An exposed phenylalanine, on a strand between an arginine and a leucine, lies at the heart of this site on bacterial lactoylglutathione lyase. The binder was an antibody Fv. All structures and binding effects described here were computed, and none was measured.

Target sequence: MKFGYTIIYVPDVQKAISFYESAFGLKLRFLHDSNQYGELETGATALAFASEDMHTINGIEATLNRPSNKAAGIEIALVTEDVVTAHAHAVASGATEITKPDQKPWGQTVSYVRDLNGVLVEICSPIE

Starting design: VH: DVQLQESGPSLVKPSQTLSLTCSVTGDSVSSNHWSWIRKFPGNRLEYMGYVVRFNLKAYNPSLKSRISITRDTSKNQYYLDLNSVTTEDTATYYCANFDLDYWGQGTLVTVSA VL: DIVLTQSPATLSVTPGNSVSLSCRASQSVSSNLHWYQQKSHESPRLLIKYADELMSGIPSRFSGSGSGTDFTLSINSVETEDFGMYFCQQSLTDNQTFGGGTKLEIK

Folding the sequences together gives this model.
Amino acid sequence: MKFGYTIIYVPDVQKAISFYESAFGLKLRFLHDSNQYGELETGATALAFASEDMHTINGIEATLNRPSNKAAGIEIALVTEDVVTAHAHAVASGATEITKPDQKPWGQTVSYVRDLNGVLVEICSPIE
Amino acid sequence: DVQLQESGPSLVKPSQTLSLTCSVTGDSVSSNHWSWIRKFPGNRLEYMGYVVRFNLKAYNPSLKSRISITRDTSKNQYYLDLNSVTTEDTATYYCANFDLDYWGQGTLVTVSA
Amino acid sequence: DIVLTQSPATLSVTPGNSVSLSCRASQSVSSNLHWYQQKSHESPRLLIKYADELMSGIPSRFSGSGSGTDFTLSINSVETEDFGMYFCQQSLTDNQTFGGGTKLEIK
């Protein structure tokens, strides 16, 4: 078994992908013309987005991600060498600041934002 | 390692359907994304289309009325069907993954009476 | 359709010299442009993805640059094994397209 991909269900797949491109510098892998599904290029495990209509079609119920709601109990962790610059850029690009970059006792710099739909995103330095 | 291999007829008559099979080893057809590409005489490459997970498909608009890409997860294969072929469809056909970093060997298909 | 125009169509070079191959898009493709090599009787081989990301196993004499509409593939100190066809390809849209190719040949 492999950890193949993570799917975030969103109201608008194109809008979510565009946000992750601009706020976090991630690159489009593809976005299907139906706007139902798309992926960012994130290496061996894809970060993917699907329309919220897809889980209704598949008979699945889940709490939707909304900025006004408490963040779901998961996060996406994005690793960068320059957390301060990346965090500031993400906030300038429309991410909601949750915590500022902070050096942790184990040596990692860590910060948190929420994406356009309220998904919790950690921006952090590599672990040594 | 991922390996792809095309199979099917090398000669097809005009107006018939060209049907090709791509056999995939080292990866699951159902969990990944797959493409068909062709190369015409004169070294022109044409992207024909893809199928991704959830069975979403996109086709080259010039082929859209004639092309179908399908999968069979039990055989770990995916397929190209191209209807109503003409001599203009004579080309070497490649299967490849979506990222185009794994390609089959290619199969020459000639369309002639 | 996004048209990719490659130039020159043929490039003759003596091994050891460096070359640059051009790919121009008819509209911005951002960084969603990729470079391939195809030798006689072989399948295409991905060299560079996303304009400048060198694929694992490709010699470091290959490099890519550009964004938007203008892209360049550079080969430092061409070796005899580098001769063949080179194609660019854009993946920004579902109607993906290839350039017409540049033939790299021995002078």

Numbering runs sequentially along each chain. Antibody residues are labelled VH or VL, and unlabelled residues belong to the target. In the starting model, VH His33, VH Val52 and VH Phe98 surrounded that phenylalanine, Phe30. CDR-H2 also reached Tyr5 and Tyr37, while VL met the stretch from Lys27 to Asp33. Each round was compared with the parent sequence, the best design up to that point.

## Round 1: VL 53 and 94

VL Glu53Asp/Asp94Lys underperformed in silico. In CDR-L3, the lysine replaced a like-charge pairing with Asp33 by a salt bridge, but gave up the hydrogen bond to that residue's backbone. In CDR-L2, the shorter aspartate no longer reached Lys27, and VL Tyr50 lost its hold on Lys27 and Leu28. These losses may have outweighed the new charge pair, though the two changes were not separated.

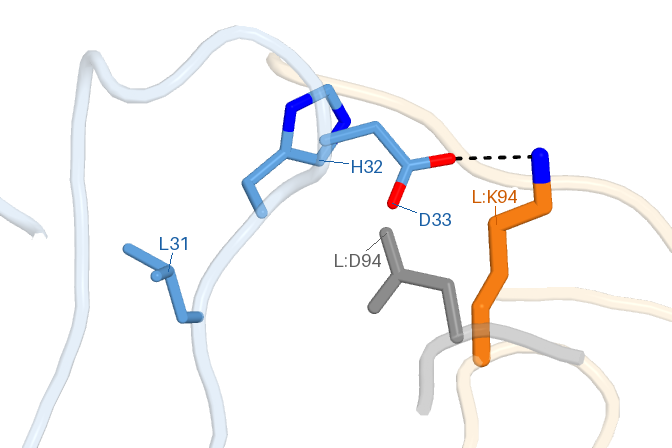
VL Asp94Lys beside Leu31, His32 and Asp33, with the old side chain gray, the new one orange and target residues blue. The close-ups each come from a single predicted structure, whose polar contacts are dashed; the description keeps to bonds found in a majority of the models.

## Round 2: VH 99

VH Asp99Tyr ranked worse. The CDR-H3 aspartate had formed a salt bridge with Arg29, despite lying near the like-charged Glu41. Tyrosine packed on Arg29 and hydrogen-bonded to it and to Glu39, while VH Arg53 lost its polar links to Tyr37 and Glu39. Neutral hydrogen bonds were apparently a poor exchange for charge pairing.

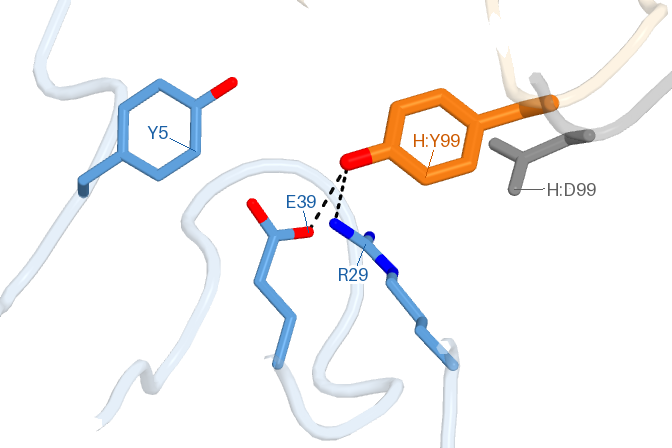
VH Asp99Tyr with Tyr5, Arg29 and Glu39.

## Round 3: VH 98

For VH Phe98His, the predicted effect was about neutral. Histidine still lay against Phe30, and although it left Arg29, VH Asp99 picked up packing there. VL Asn32 lost its hydrogen bond to the Leu28 backbone. A smaller, more polar ring seemed adequate here, but the parent sequence was kept.

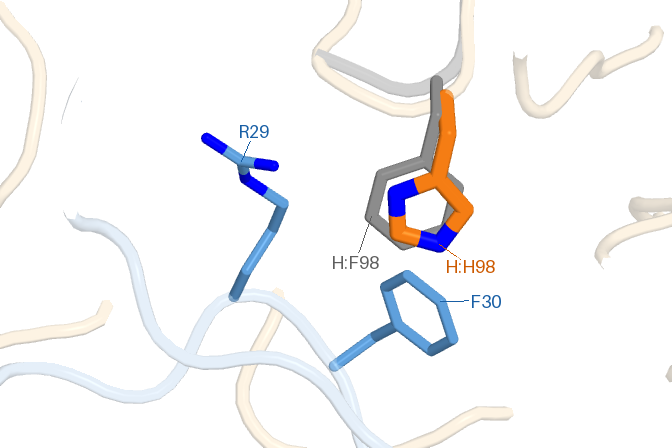
VH Phe98His next to Arg29 and Phe30.

## Round 4: VH 53, VL 30 and 94

VH Arg53Phe with VL Ser30Arg/Asp94Glu gave a predicted gain. Phenylalanine kept the packing on Tyr5 and Tyr37 without arginine's hydrogen bond to Tyr37 or salt bridge to Glu39. VH Ser31 and VH His33 also engaged Tyr5. In CDR-L1, where serine had made no stable contact, arginine reached the helix residue Glu21 and formed a salt bridge. VL Glu94 added packing on His32 and kept the Asp33 backbone bond, still with like charges close together.

Any of the three could have contributed, and all entered the parent sequence.

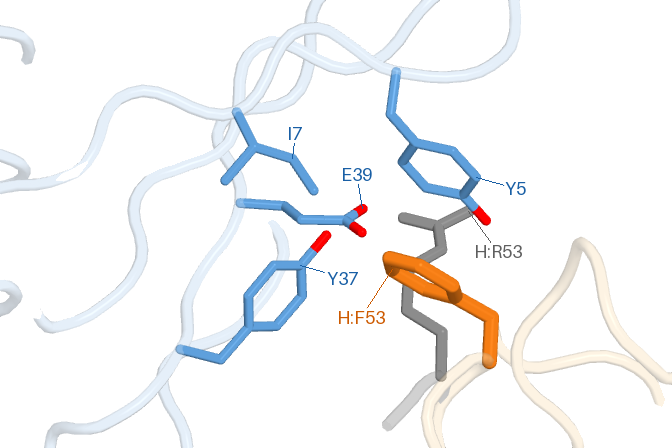
VH Arg53Phe among Tyr5, Ile7, Tyr37 and Glu39.

## Round 5: VH 53, VL 32

VH Phe53Lys with VL Asn32His outperformed the parent sequence in silico. Lysine lay along Tyr5 and Tyr37 and also reached Ile7. It formed no salt bridge, so its flexible hydrocarbon stem may have been the useful part. VL His32 preserved asparagine's bond to the Leu28 backbone, while VL Tyr50 switched its hydrogen bond from that backbone to Glu41. Both changes were carried forward, their separate effects unknown.

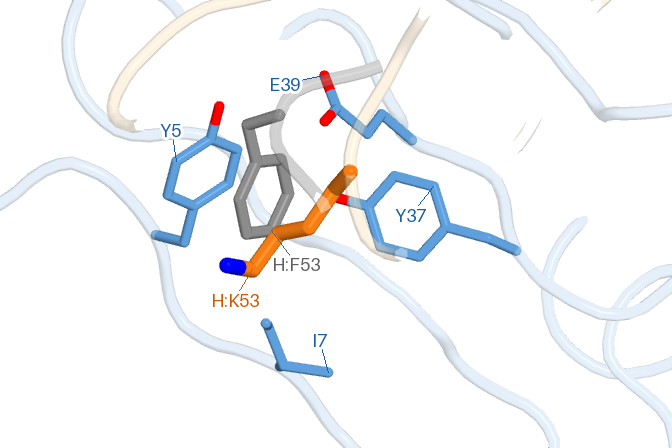
VH Phe53Lys with Tyr5, Ile7, Tyr37 and Glu39.

## Round 6: VH 31 and 98

VH Ser31Thr/Phe98Met was computed to be unfavorable. Threonine kept the backbone hydrogen bond to Tyr5, and methionine packed on Phe30 as phenylalanine had, so the contacts did not explain the result. A flat ring may suit Phe30 better, which would fit the tolerance of histidine, but the threonine could equally have been responsible.

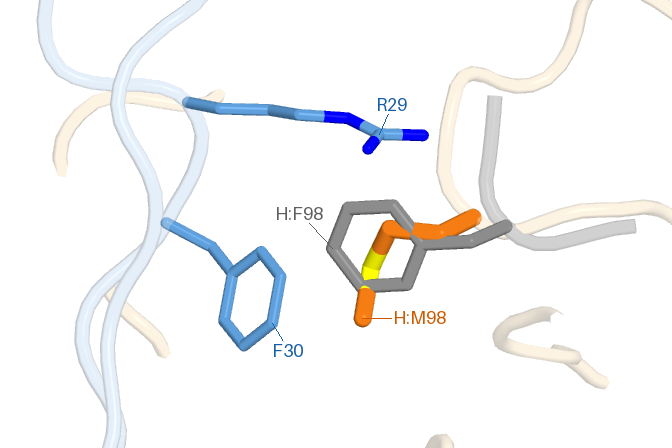
VH Phe98Met beside Arg29 and Phe30.

## Round 7: VH 98, VL 50 and 94

VH Phe98Tyr with VL Tyr50Arg/Glu94Gly produced a large predicted loss. The new tyrosine still packed on Phe30. VL Arg50 bonded to the Leu28 backbone but lost the old ring's contacts with Glu41, and it put a positive charge beside Lys27, whose salt bridge to VL Glu53 disappeared. Glycine gave up the Asp33 backbone bond and only grazed that residue. The two VL sites looked the likelier causes, though neither was isolated.

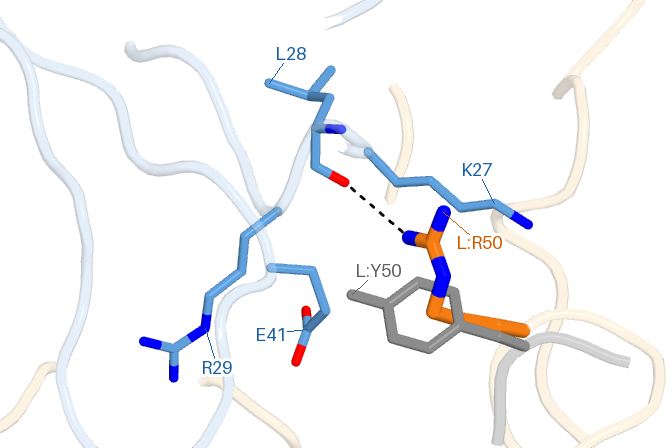
VL Tyr50Arg with Lys27, Leu28, Arg29 and Glu41.

## Round 8: VH 52 and 54

VH Val52Phe/Phe54Tyr ranked far worse. Valine had sat against Phe30, whereas the bulkier ring lay on Tyr5 and Tyr37. VH His33 lost its Tyr5 packing and Glu39 hydrogen bond, and VH Lys53 lost Ile7, which suggested crowding. VH Tyr54 kept Tyr37 and Met54 but traded Ala50 for Asn58. Its hydroxyl may also have suited this largely nonpolar patch poorly.

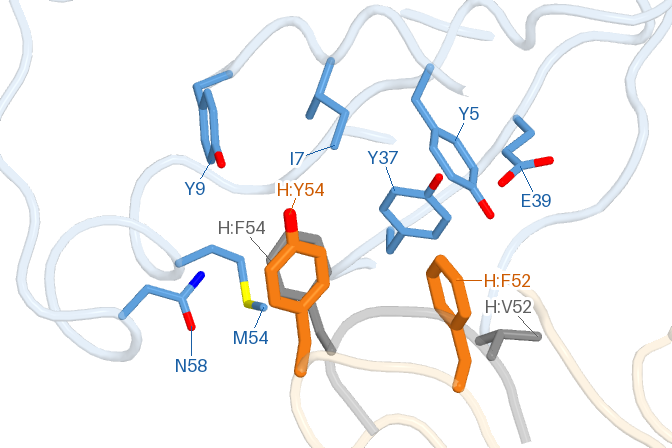
VH Val52Phe/Phe54Tyr amid Tyr5, Ile7, Tyr37, Met54 and Asn58.

## Round 9: VH 53, VL 50

The predicted effect of VH Lys53Arg with VL Tyr50Ser was strongly negative. Arginine packed on Tyr5 and hydrogen-bonded to it, but left Ile7 and Tyr37. Serine, much shorter than tyrosine, made no lasting contact where the ring had spanned Lys27 and Glu41. The VL Glu53 salt bridge to Lys27 vanished again, and a new one between VL Lys49 and Glu41 evidently did not make up for the combined losses.

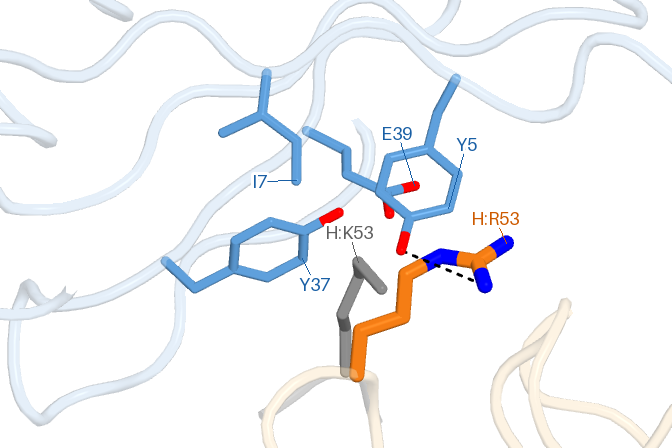
VH Lys53Arg near Tyr5, Ile7, Tyr37 and Glu39.

## Round 10: VH 56 and 57, VL 50

VH Leu56Tyr/Lys57Thr with VL Tyr50Val underperformed by a wide margin in silico. VH Tyr56 retained leucine's packing on His32 and Tyr37 and added Gln36, though VH Phe54 came off Ala50. The hydrogen bond from VH 57 to His32 survived, as expected for one made through the backbone. Valine at VL 50 reached neither Lys27 nor Glu41, the most evident loss among the three changes.

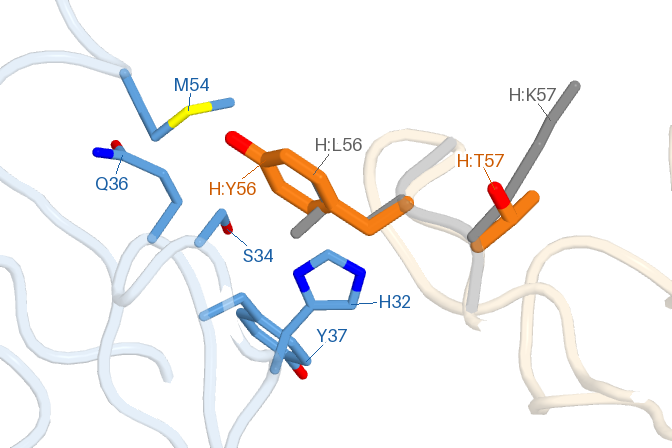
VH Leu56Tyr/Lys57Thr with His32, Gln36 and Tyr37.

## Round 11: VH 27 and 99, VL 50

A large predicted loss followed VH Asp27Glu/Asp99Glu with VL Tyr50Gly. The longer acids kept their salt bridges to Lys2 and Arg29 respectively, and VH Glu99 avoided the close approach to Glu41. Glycine removed the ring's contacts with Lys27 and Glu41, and VL Glu53 again parted from Lys27. The tyrosine may both cover this surface and help hold Lys27 in place, although it was never changed alone.

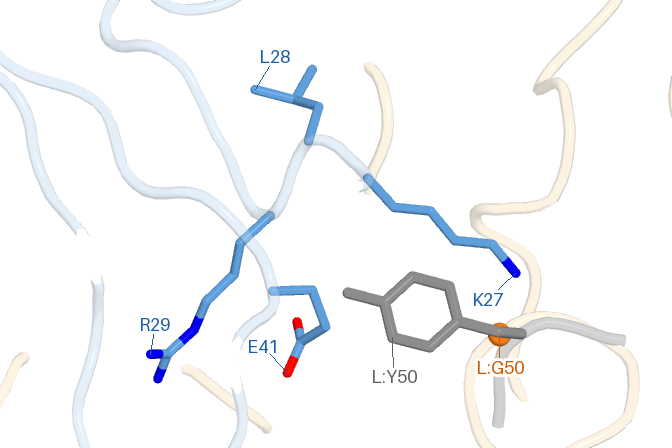
VL Tyr50Gly beside Lys27, Leu28, Arg29 and Glu41.

## Round 12: VL 94

VL Glu94Asn ranked better. Glutamate had bonded to the Asp33 backbone while holding a negative charge near its carboxylate. Asparagine kept that bond, added another to the Leu31 backbone, and packed on His32 as well as Asp33. A neutral amide can both donate and accept hydrogen bonds, which probably let it match the exposed backbone without repulsion. It joined the parent sequence.

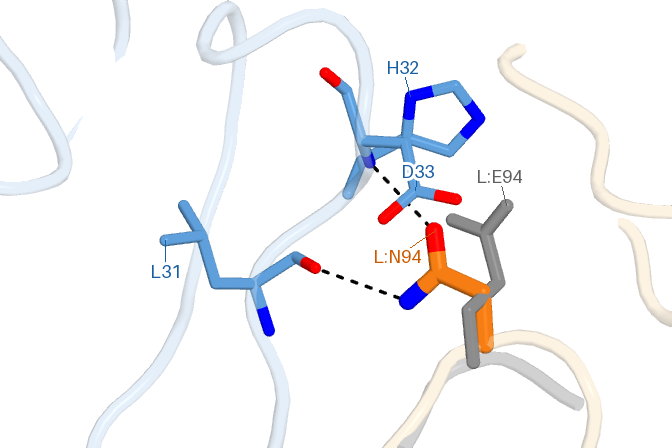
VL Glu94Asn against Leu31, His32 and Asp33.

## Round 13: VH 54 and 56

VH Phe54Arg/Leu56Thr was computed to be highly unfavorable. In the parent sequence, VH Phe54 nestled among Tyr9, Tyr37, Ala50, Met54 and Asn58, while VH Leu56 covered His32, Gln36 and Tyr37. The variant could not be placed reliably on the target, so its contacts were unknown. Substituting a charged and a small polar residue plausibly removed much of the hydrophobic anchoring.

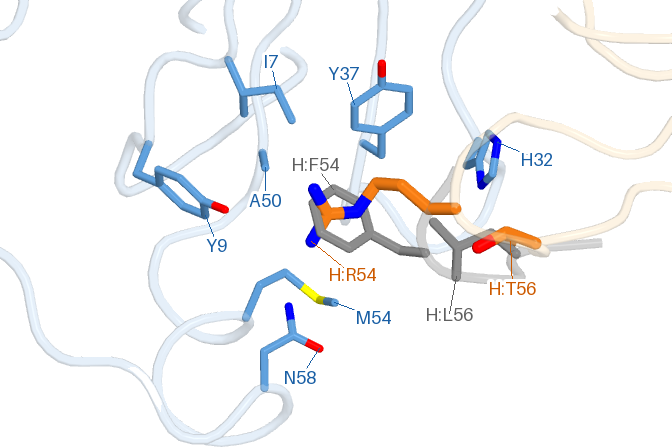
VH Phe54Arg/Leu56Thr with Tyr9, His32, Tyr37, Ala50 and Met54.

## Round 14: VH 33 and 54

VH His33Leu/Phe54Asn ranked far below the parent sequence. Leucine kept histidine's packing on Phe30, but lost Tyr5 and Glu39 and had no polar group to offer the latter. Asparagine merely brushed Met54, vacating the patch the phenyl ring had filled. Neighbouring contacts with Tyr5, Ile7 and Tyr37 went too. Either change could have loosened this side of the interface.

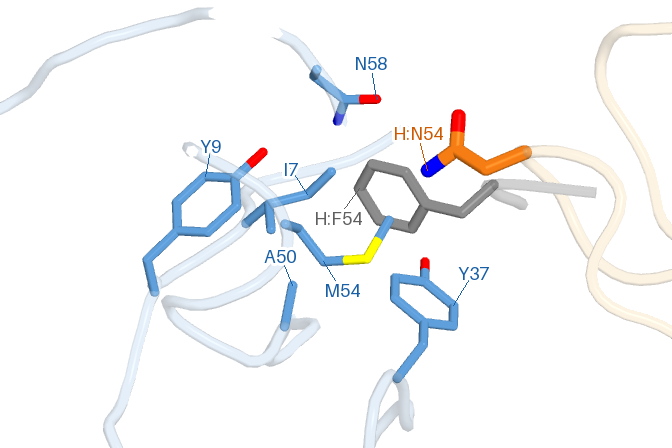
VH Phe54Asn facing Tyr9, Tyr37, Ala50, Met54 and Asn58.

## Round 15: VL 94

VL Asn94Tyr had a negative predicted effect. The ring rested on Asp33 but lost the His32 packing and the hydrogen bonds to the Leu31 and Asp33 backbone. Bulk apparently could not replace a well-placed polar group.

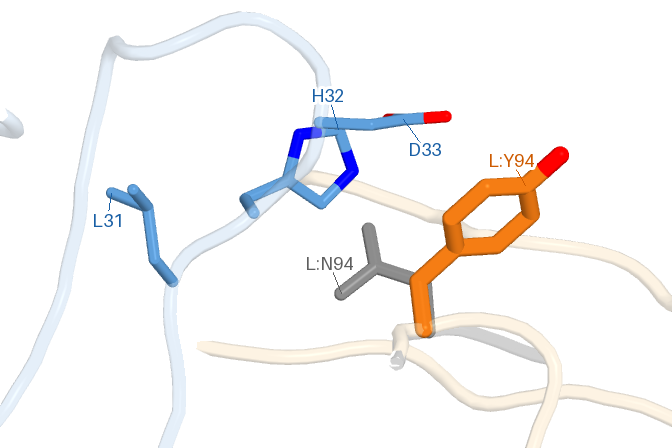
VL Asn94Tyr beside Leu31, His32 and Asp33.

## What the predictions favor

The best design came from round 12. It ranked far better than the start and had a confidently modelled interface. It differed by VH Arg53Lys and VL Ser30Arg/Asn32His/Asp94Asn.

Final design: VH: DVQLQESGPSLVKPSQTLSLTCSVTGDSVSSNHWSWIRKFPGNRLEYMGYVVKFNLKAYNPSLKSRISITRDTSKNQYYLDLNSVTTEDTATYYCANFDLDYWGQGTLVTVSA VL: DIVLTQSPATLSVTPGNSVSLSCRASQSVRSHLHWYQQKSHESPRLLIKYADELMSGIPSRFSGSGSGTDFTLSINSVETEDFGMYFCQQSLTNNQTFGGGTKLEIK

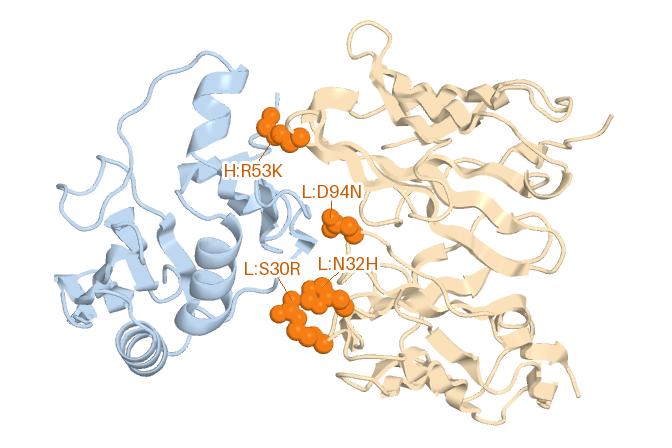
The final complex, with the target pale blue, the binder pale orange and side chains that differ from the start as orange spheres.

The predictions favor hydrophobic packing from VH: phenylalanine at 54 against Tyr37 and Met54, leucine at 56 beside it, and lysine at 53 along Tyr5, Ile7 and Tyr37. Around Phe30, they favor a compact valine at VH 52, phenylalanine or histidine at VH 98, and histidine at VH 33, which also bonds to Glu39. In VL, they favor tyrosine at 50 across Lys27 and Glu41, and a neutral amide at 94 for the Leu31 and Asp33 backbone. Opposite charges complete the modelled interface, with VH Asp99 at Arg29, VL Glu53 at Lys27, VL Arg30 at Glu21 and VH Asp27 at Lys2.

The changes to avoid, on this computed evidence, are replacing the VL 50 ring, putting polar groups at VH 54, enlarging VH 52, shortening VL 53, and placing tyrosine at VH 99 or VL 94. Only the last two were tested singly, so the others remain inferences from combined changes.